The surface this binder covers is formed by helices and loops of a BLUF protein (a sensor of blue light using FAD) from Methylomagnum ishizawai. It combines an arginine-rich helix, exposed hydrophobic side chains and the target's C-terminal tail. The structures and binding effects described here are inferred by computation and have not been observed in experiments.

Target sequence: MLVQVIYASRAIRPFSDRDLVLLLRKSRDRNRRHGITGMLVYQEPIFLQVLEGEAGELEPVWRDIAADPRHGQIVELRSGPVESRDYGEWSMGFFNASWNGCAALAGYTRFLDLDFSPEGFAMAPERAIAFMRWIRDAGMGL

Starting binder, a helical minibinder of 84 residues: SKLEKIELANKILDAIFEYVEKNDDPSDEDISKILSILYTVKKLGNEEIFEKIMKIRKKLMKKYGADKISDLFLEFIEELAKNR

Predicted starting complex, target first:
Amino acid sequence: MLVQVIYASRAIRPFSDRDLVLLLRKSRDRNRRHGITGMLVYQEPIFLQVLEGEAGELEPVWRDIAADPRHGQIVELRSGPVESRDYGEWSMGFFNASWNGCAALAGYTRFLDLDFSPEGFAMAPERAIAFMRWIRDAGMGL
Amino acid sequence: SKLEKIELANKILDAIFEYVEKNDDPSDEDISKILSILYTVKKLGNEEIFEKIMKIRKKLMKKYGADKISDLFLEFIEELAKNR
Repeated sequence: MLVQVIYASRAIRPFSDRDLVLLLRKSRDRNRRHGITGMLVYQEPIFLQVLEGEAGELEPVWRDIAADPRHGQIVELRSGPVESRDYGEWSMGFFNASWNGCAALAGYTRFLDLDFSPEGFAMAPERAIAFMRWIRDAGMGL
Repeated sequence: SKLEKIELANKILDAIFEYVEKNDDPSDEDISKILSILYTVKKLGNEEIFEKIMKIRKKLMKKYGADKISDLFLEFIEELAKNR
């Protein structure tokens, strides 16, 4: 059964570029081994992530993520079965404004008023979902 | 001089796009060079340049695989971080 989990969380301390590289390498290796696909957004200090995979493979990975001491205040925005993958081309796609240089794009400016916090996303999860879809469709994922 | 840099960046980006269009099997080294150039010229902040960069990244990912392009980009970022 294919499932999807979307969550937001707060990093306990800022992630440097090197921290993000290490995180992404480990996440991509893990995801490849478990048939998991997804995307990670980091807008310091906020993580926003989508994970997709078979329920038996995804559940232990999600448990490990939820127990990771490098972040807290985790809010699950969506969880459940899906008919198809939204991010199937990615073991773990990534977005960070610093790496992309996202000045003044019309699509990105539409999201500038987004409350980037676990609390804000919990109040409007459809906007978090729309933001990640825009990243995918605009070619902003790395 | 900034206008001259923008004009040069546009010409370079057009040439890169043509290279990617025509080349079915570039080396990882060539792809890494392209990604480095894209990262460097993004600093110019011009909307036309940014749109060309996105168009090239989309083409690279579609043609050569999103995970491969992303992994090569991570190697570039890691090298930058080591030199700081």

At the outset, the binder's helix 4 lies against the target's Val21, Leu24 and Trp99, with acidic side chains facing Arg25, Arg28 and Arg32. Helix 3 covers the target's loop around Cys102 and its tail through Leu142. Each variant is made from the running best and compared with it.

N46D, in a loop of the binder, is predicted to be deleterious. Neither asparagine nor aspartate makes steady contact with the target, so the interface does not explain the result. The start is kept.

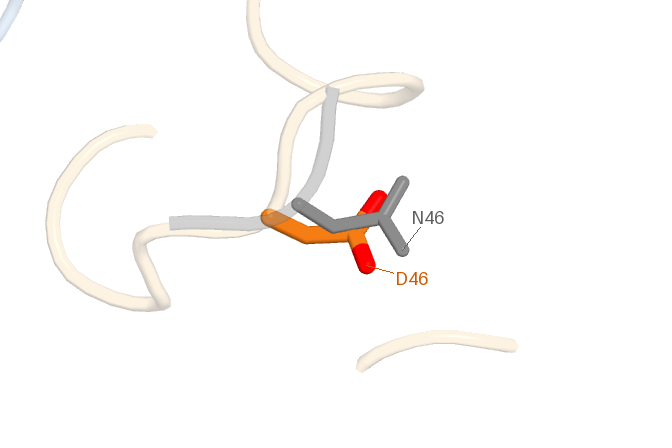
N46D has no target residue near enough to draw; close-ups show the old side chain in gray, the new in orange and target residues in blue. Each close-up shows one of several predicted models, with close polar atoms joined by dashes; the text goes by what most predictions agree on, which may be fewer bonds.

S70A, in helix 4, is predicted to be neutral and is not adopted. Serine hydrogen-bonds to the backbone of the target's Leu142, whereas alanine rests against that residue. Nonpolar contact may make up for the missing hydroxyl.

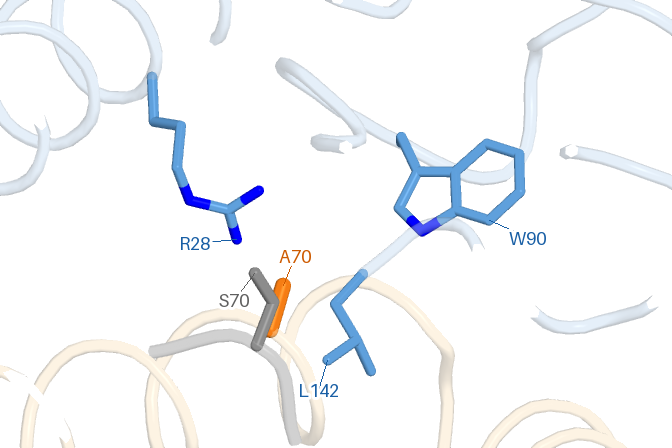
S70A with the target's Arg28, Trp90 and Leu142.

F73V, also in helix 4, scores below the running best. Phenylalanine lies against both Trp99 and Leu142 of the target, but the shorter valine reaches only Leu142. Losing the ring's contact with tryptophan is the likely cost.

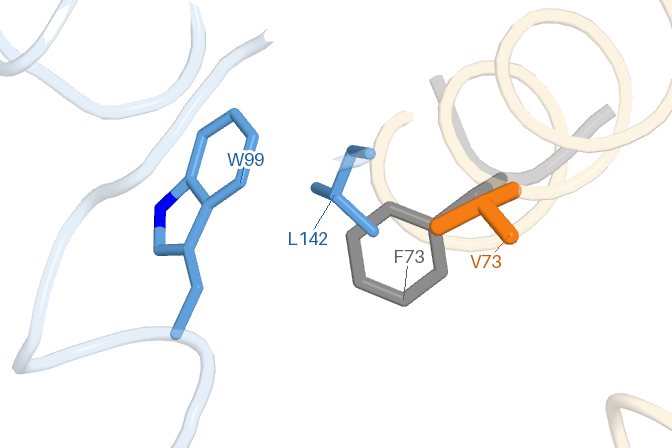
F73V with the target's Trp99 and Leu142.

E78D, further along helix 4, is expected to enhance affinity and becomes the running best. Glutamate touches the target's Val21 and forms a salt bridge with Arg25. Aspartate keeps both and adds a bridge to Arg18, while the binder's Glu75 also pairs with Arg25. The shorter side chain seems to place its charge where two arginines can share it.

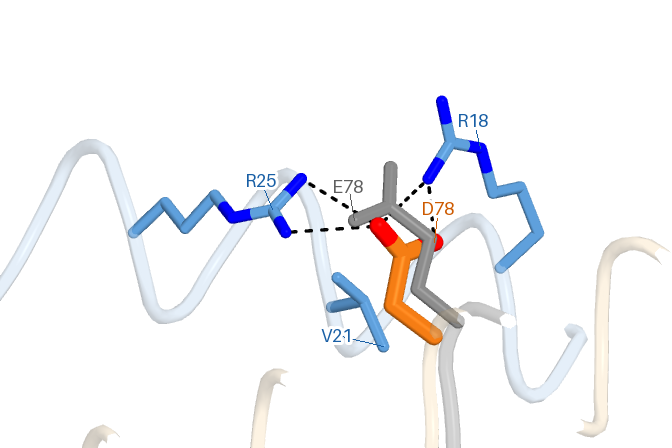
E78D with the target's Arg18, Val21 and Arg25.

D78I is predicted to be strongly deleterious. Isoleucine cannot replace the salt bridges to the target's Arg18 and Arg25, which suggests that the charge matters greatly. The variant cannot be placed reliably on the target, so its contacts are unknown. Asp78 stays.

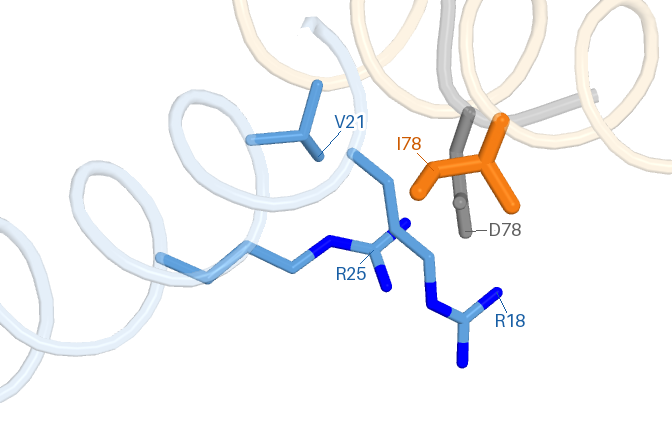
D78I with the target's Arg18, Val21 and Arg25.

M61Y, in helix 3, leaves predicted binding about the same. Methionine only grazes the target's Trp90, Gly141 and Leu142. Tyrosine settles against Trp90 and Gly141 and hydrogen-bonds to the Gly141 backbone, but the binder's Asp67 loses touch with Trp90 and Glu75 loses its bridge. These changes may cancel out, and methionine is kept.

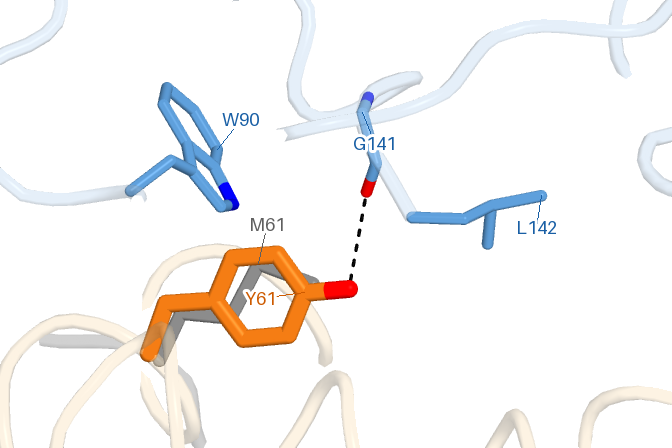
M61Y with the target's Trp90, Gly141 and Leu142.

A81Q, near the end of helix 4, is expected to reduce affinity. Alanine sits against the target's Arg18, while the longer, polar glutamine meets Asp17 instead. The Glu75 bridge to Arg25 also disappears, though it is unclear whether either change causes the drop.

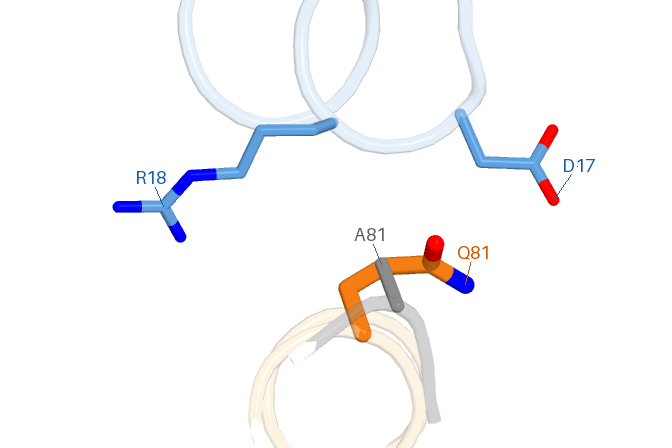
A81Q with the target's Asp17 and Arg18.

F73M is predicted to bind far more weakly. Like valine, methionine keeps the target's Leu142 and loses Trp99, and new hydrogen bonds elsewhere do not rescue it. Two nonpolar replacements have now fallen short, suggesting that this spot needs the broad face of a ring.

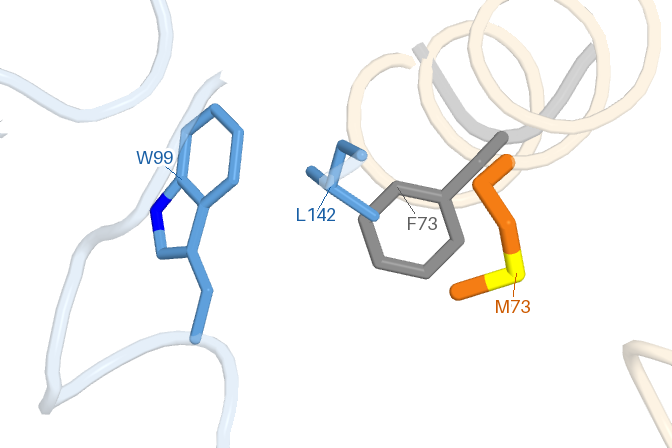
F73M with the target's Trp99 and Leu142.

A81M scores level with the running best, so alanine remains. Methionine trades the target's Arg18 for Asp17 just as glutamine does, so that trade alone cannot account for glutamine's poorer result.

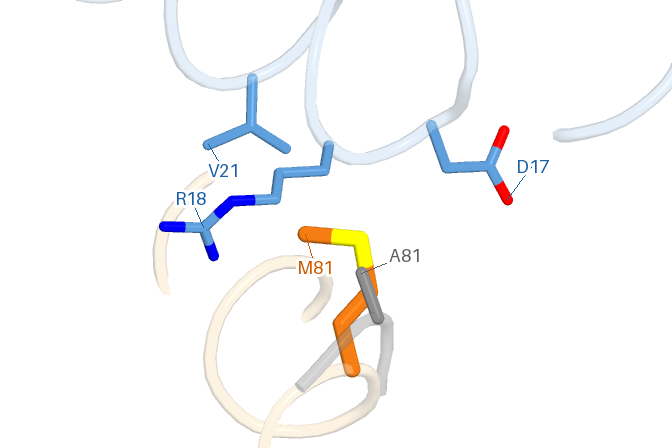
A81M with the target's Asp17, Arg18 and Val21.

F50A, in helix 3, is predicted to be beneficial and is carried forward alongside E78D. Phenylalanine contacts the target's Gly101, Cys102, Leu105 and Met140, and alanine keeps only Leu105. Meanwhile, the binder's Lys42 gains contact with Trp99 and a hydrogen bond to the Ser98 backbone. The ring may have been crowding the target's loop. The gain comes despite loss of the Glu75 bridge, so that pairing looks dispensable.

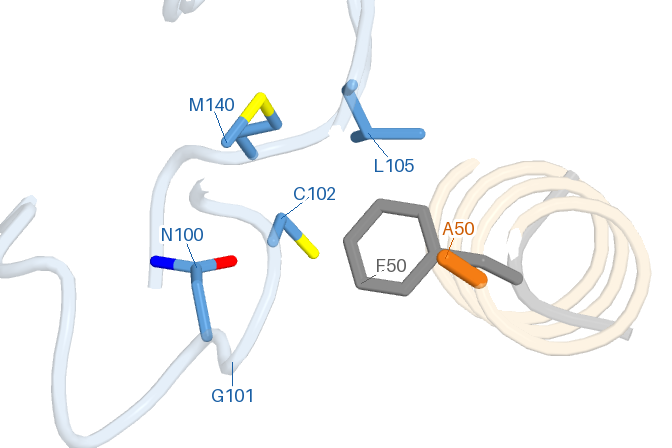
F50A with the target's Asn100, Gly101, Cys102, Leu105 and Met140.

D71Y, in helix 4, scores below the running best. Aspartate forms salt bridges with the target's Arg28 and Arg32, whereas tyrosine merely brushes Arg28. The binder's Asp67 also loses its bridge to Arg32. A bulky, uncharged ring appears to disrupt this cluster of paired charges.

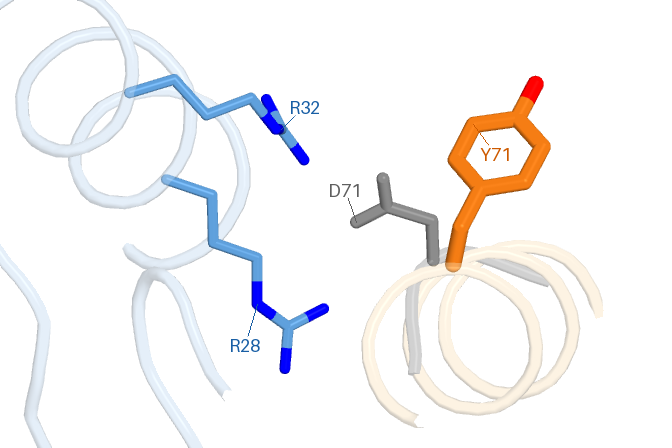
D71Y with the target's Arg28 and Arg32.

L74T, one turn along the same helix, is predicted to bind more tightly and joins the running best. Leucine touches the target's Val21, Leu24, Arg25 and Trp99. Threonine keeps only Val21 but adds a hydrogen bond to Arg28. With both a methyl and a hydroxyl, it plausibly suits this border between hydrophobic and charged surface.

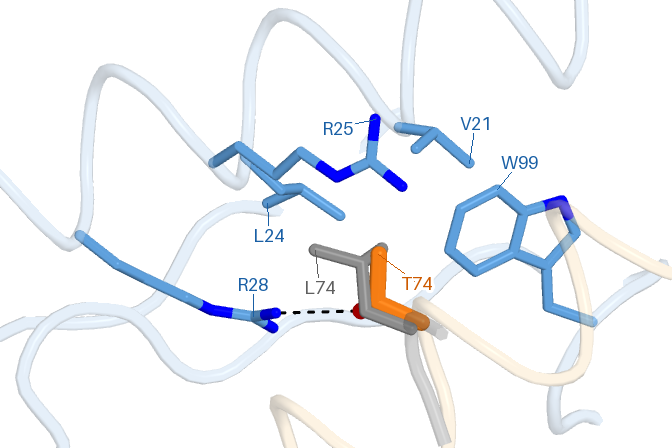
L74T with the target's Val21, Leu24, Arg25, Arg28 and Trp99.

A50F, which restores the original helix 3 residue, is expected to reduce affinity. Alanine now touches the target's Cys102 and Leu105, and phenylalanine exchanges Leu105 for Met140. The binder's Arg57 also shifts its hydrogen bond from the backbone of Asn100 to its side chain. Alanine is favored with either leucine or threonine at binder position 74, consistent with limited room by this loop, and it stays.

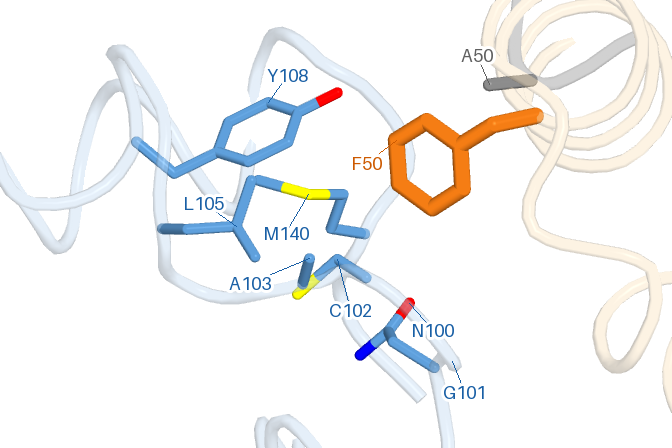
A50F with nearby target residues, including Asn100, Cys102, Leu105 and Met140.

S70A, tried on the updated binder, is again predicted to be neutral. The binder's backbone hydrogen bond to the target's Arg28 survives, while serine's bond to Leu142 gives way to nonpolar contact. Serine is retained, although its hydroxyl seems optional.

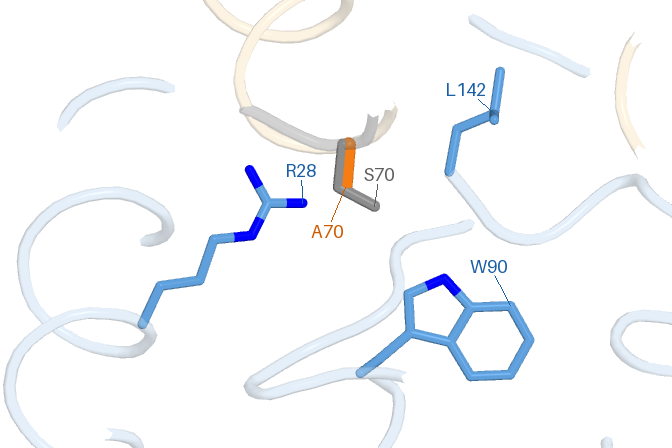
S70A in the updated binder, with the target's Arg28, Trp90 and Leu142.

M61K makes no real difference to predicted affinity and is set aside. Methionine here rests on the target's Trp90 and Leu142, while lysine instead hydrogen-bonds to the Gly141 backbone. This helix 3 position appears to accept quite different long side chains.

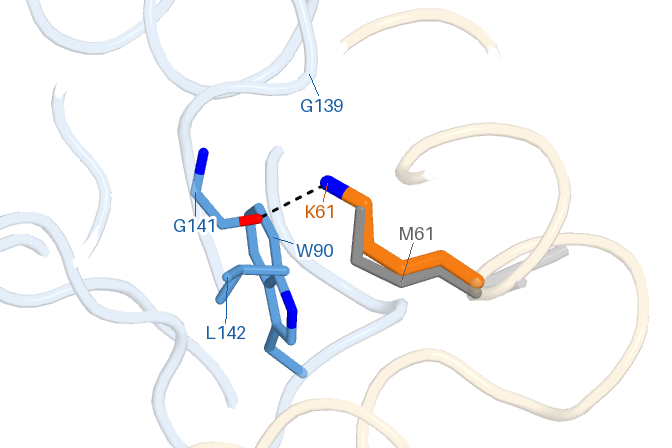
M61K with the target's Trp90, Gly139, Gly141 and Leu142.

E47D, at the start of helix 3, scores about the same and is not kept. Glutamate skims the target's Ala104, and aspartate skims Ala103, Ala104 and Leu105. Neither is closely engaged, which probably explains why length matters little.

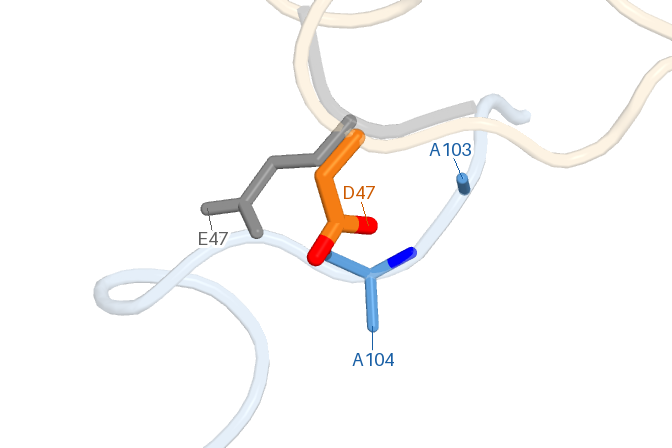
E47D with the target's Ala103 and Ala104.

The best design overall combines F50A+L74T+D78 from E78D. It scores far above the start, and its interface is predicted with confidence.

Final sequence: SKLEKIELANKILDAIFEYVEKNDDPSDEDISKILSILYTVKKLGNEEIAEKIMKIRKKLMKKYGADKISDLFTEFIDELAKNR

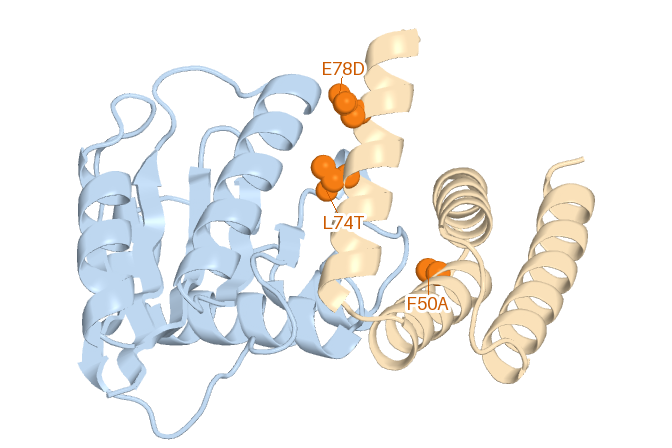
The final complex, with the target in pale blue, the binder in pale orange and side chains that differ from the start as orange spheres.

The predictions favor a binder that meets this target's arginines with well-placed acids. Binder position 78 does best with aspartate, which reaches both Arg18 and Arg25. Asp71 pairs with Arg28 and Arg32, and Asp67, never itself varied, supports it at Arg32. On the hydrophobic surface, position 73 favors phenylalanine against the target's Trp99 and Leu142. Smaller side chains do better at two other sites: threonine at 74, between the target's Val21 and Arg28, and alanine at 50, beside Cys102 and Leu105.

Binder positions 47, 61 and 70 tolerate the alternatives tried. The changes to avoid are swapping the acids at 71 or 78 for bulky uncharged residues, removing the ring at 73 and putting one at 50. Aspartate at 46 and glutamine at 81 are also disfavored, for less clear reasons. More contact does not always mean better predicted binding here, since two of the three retained substitutions touch fewer target residues than the side chains they replace.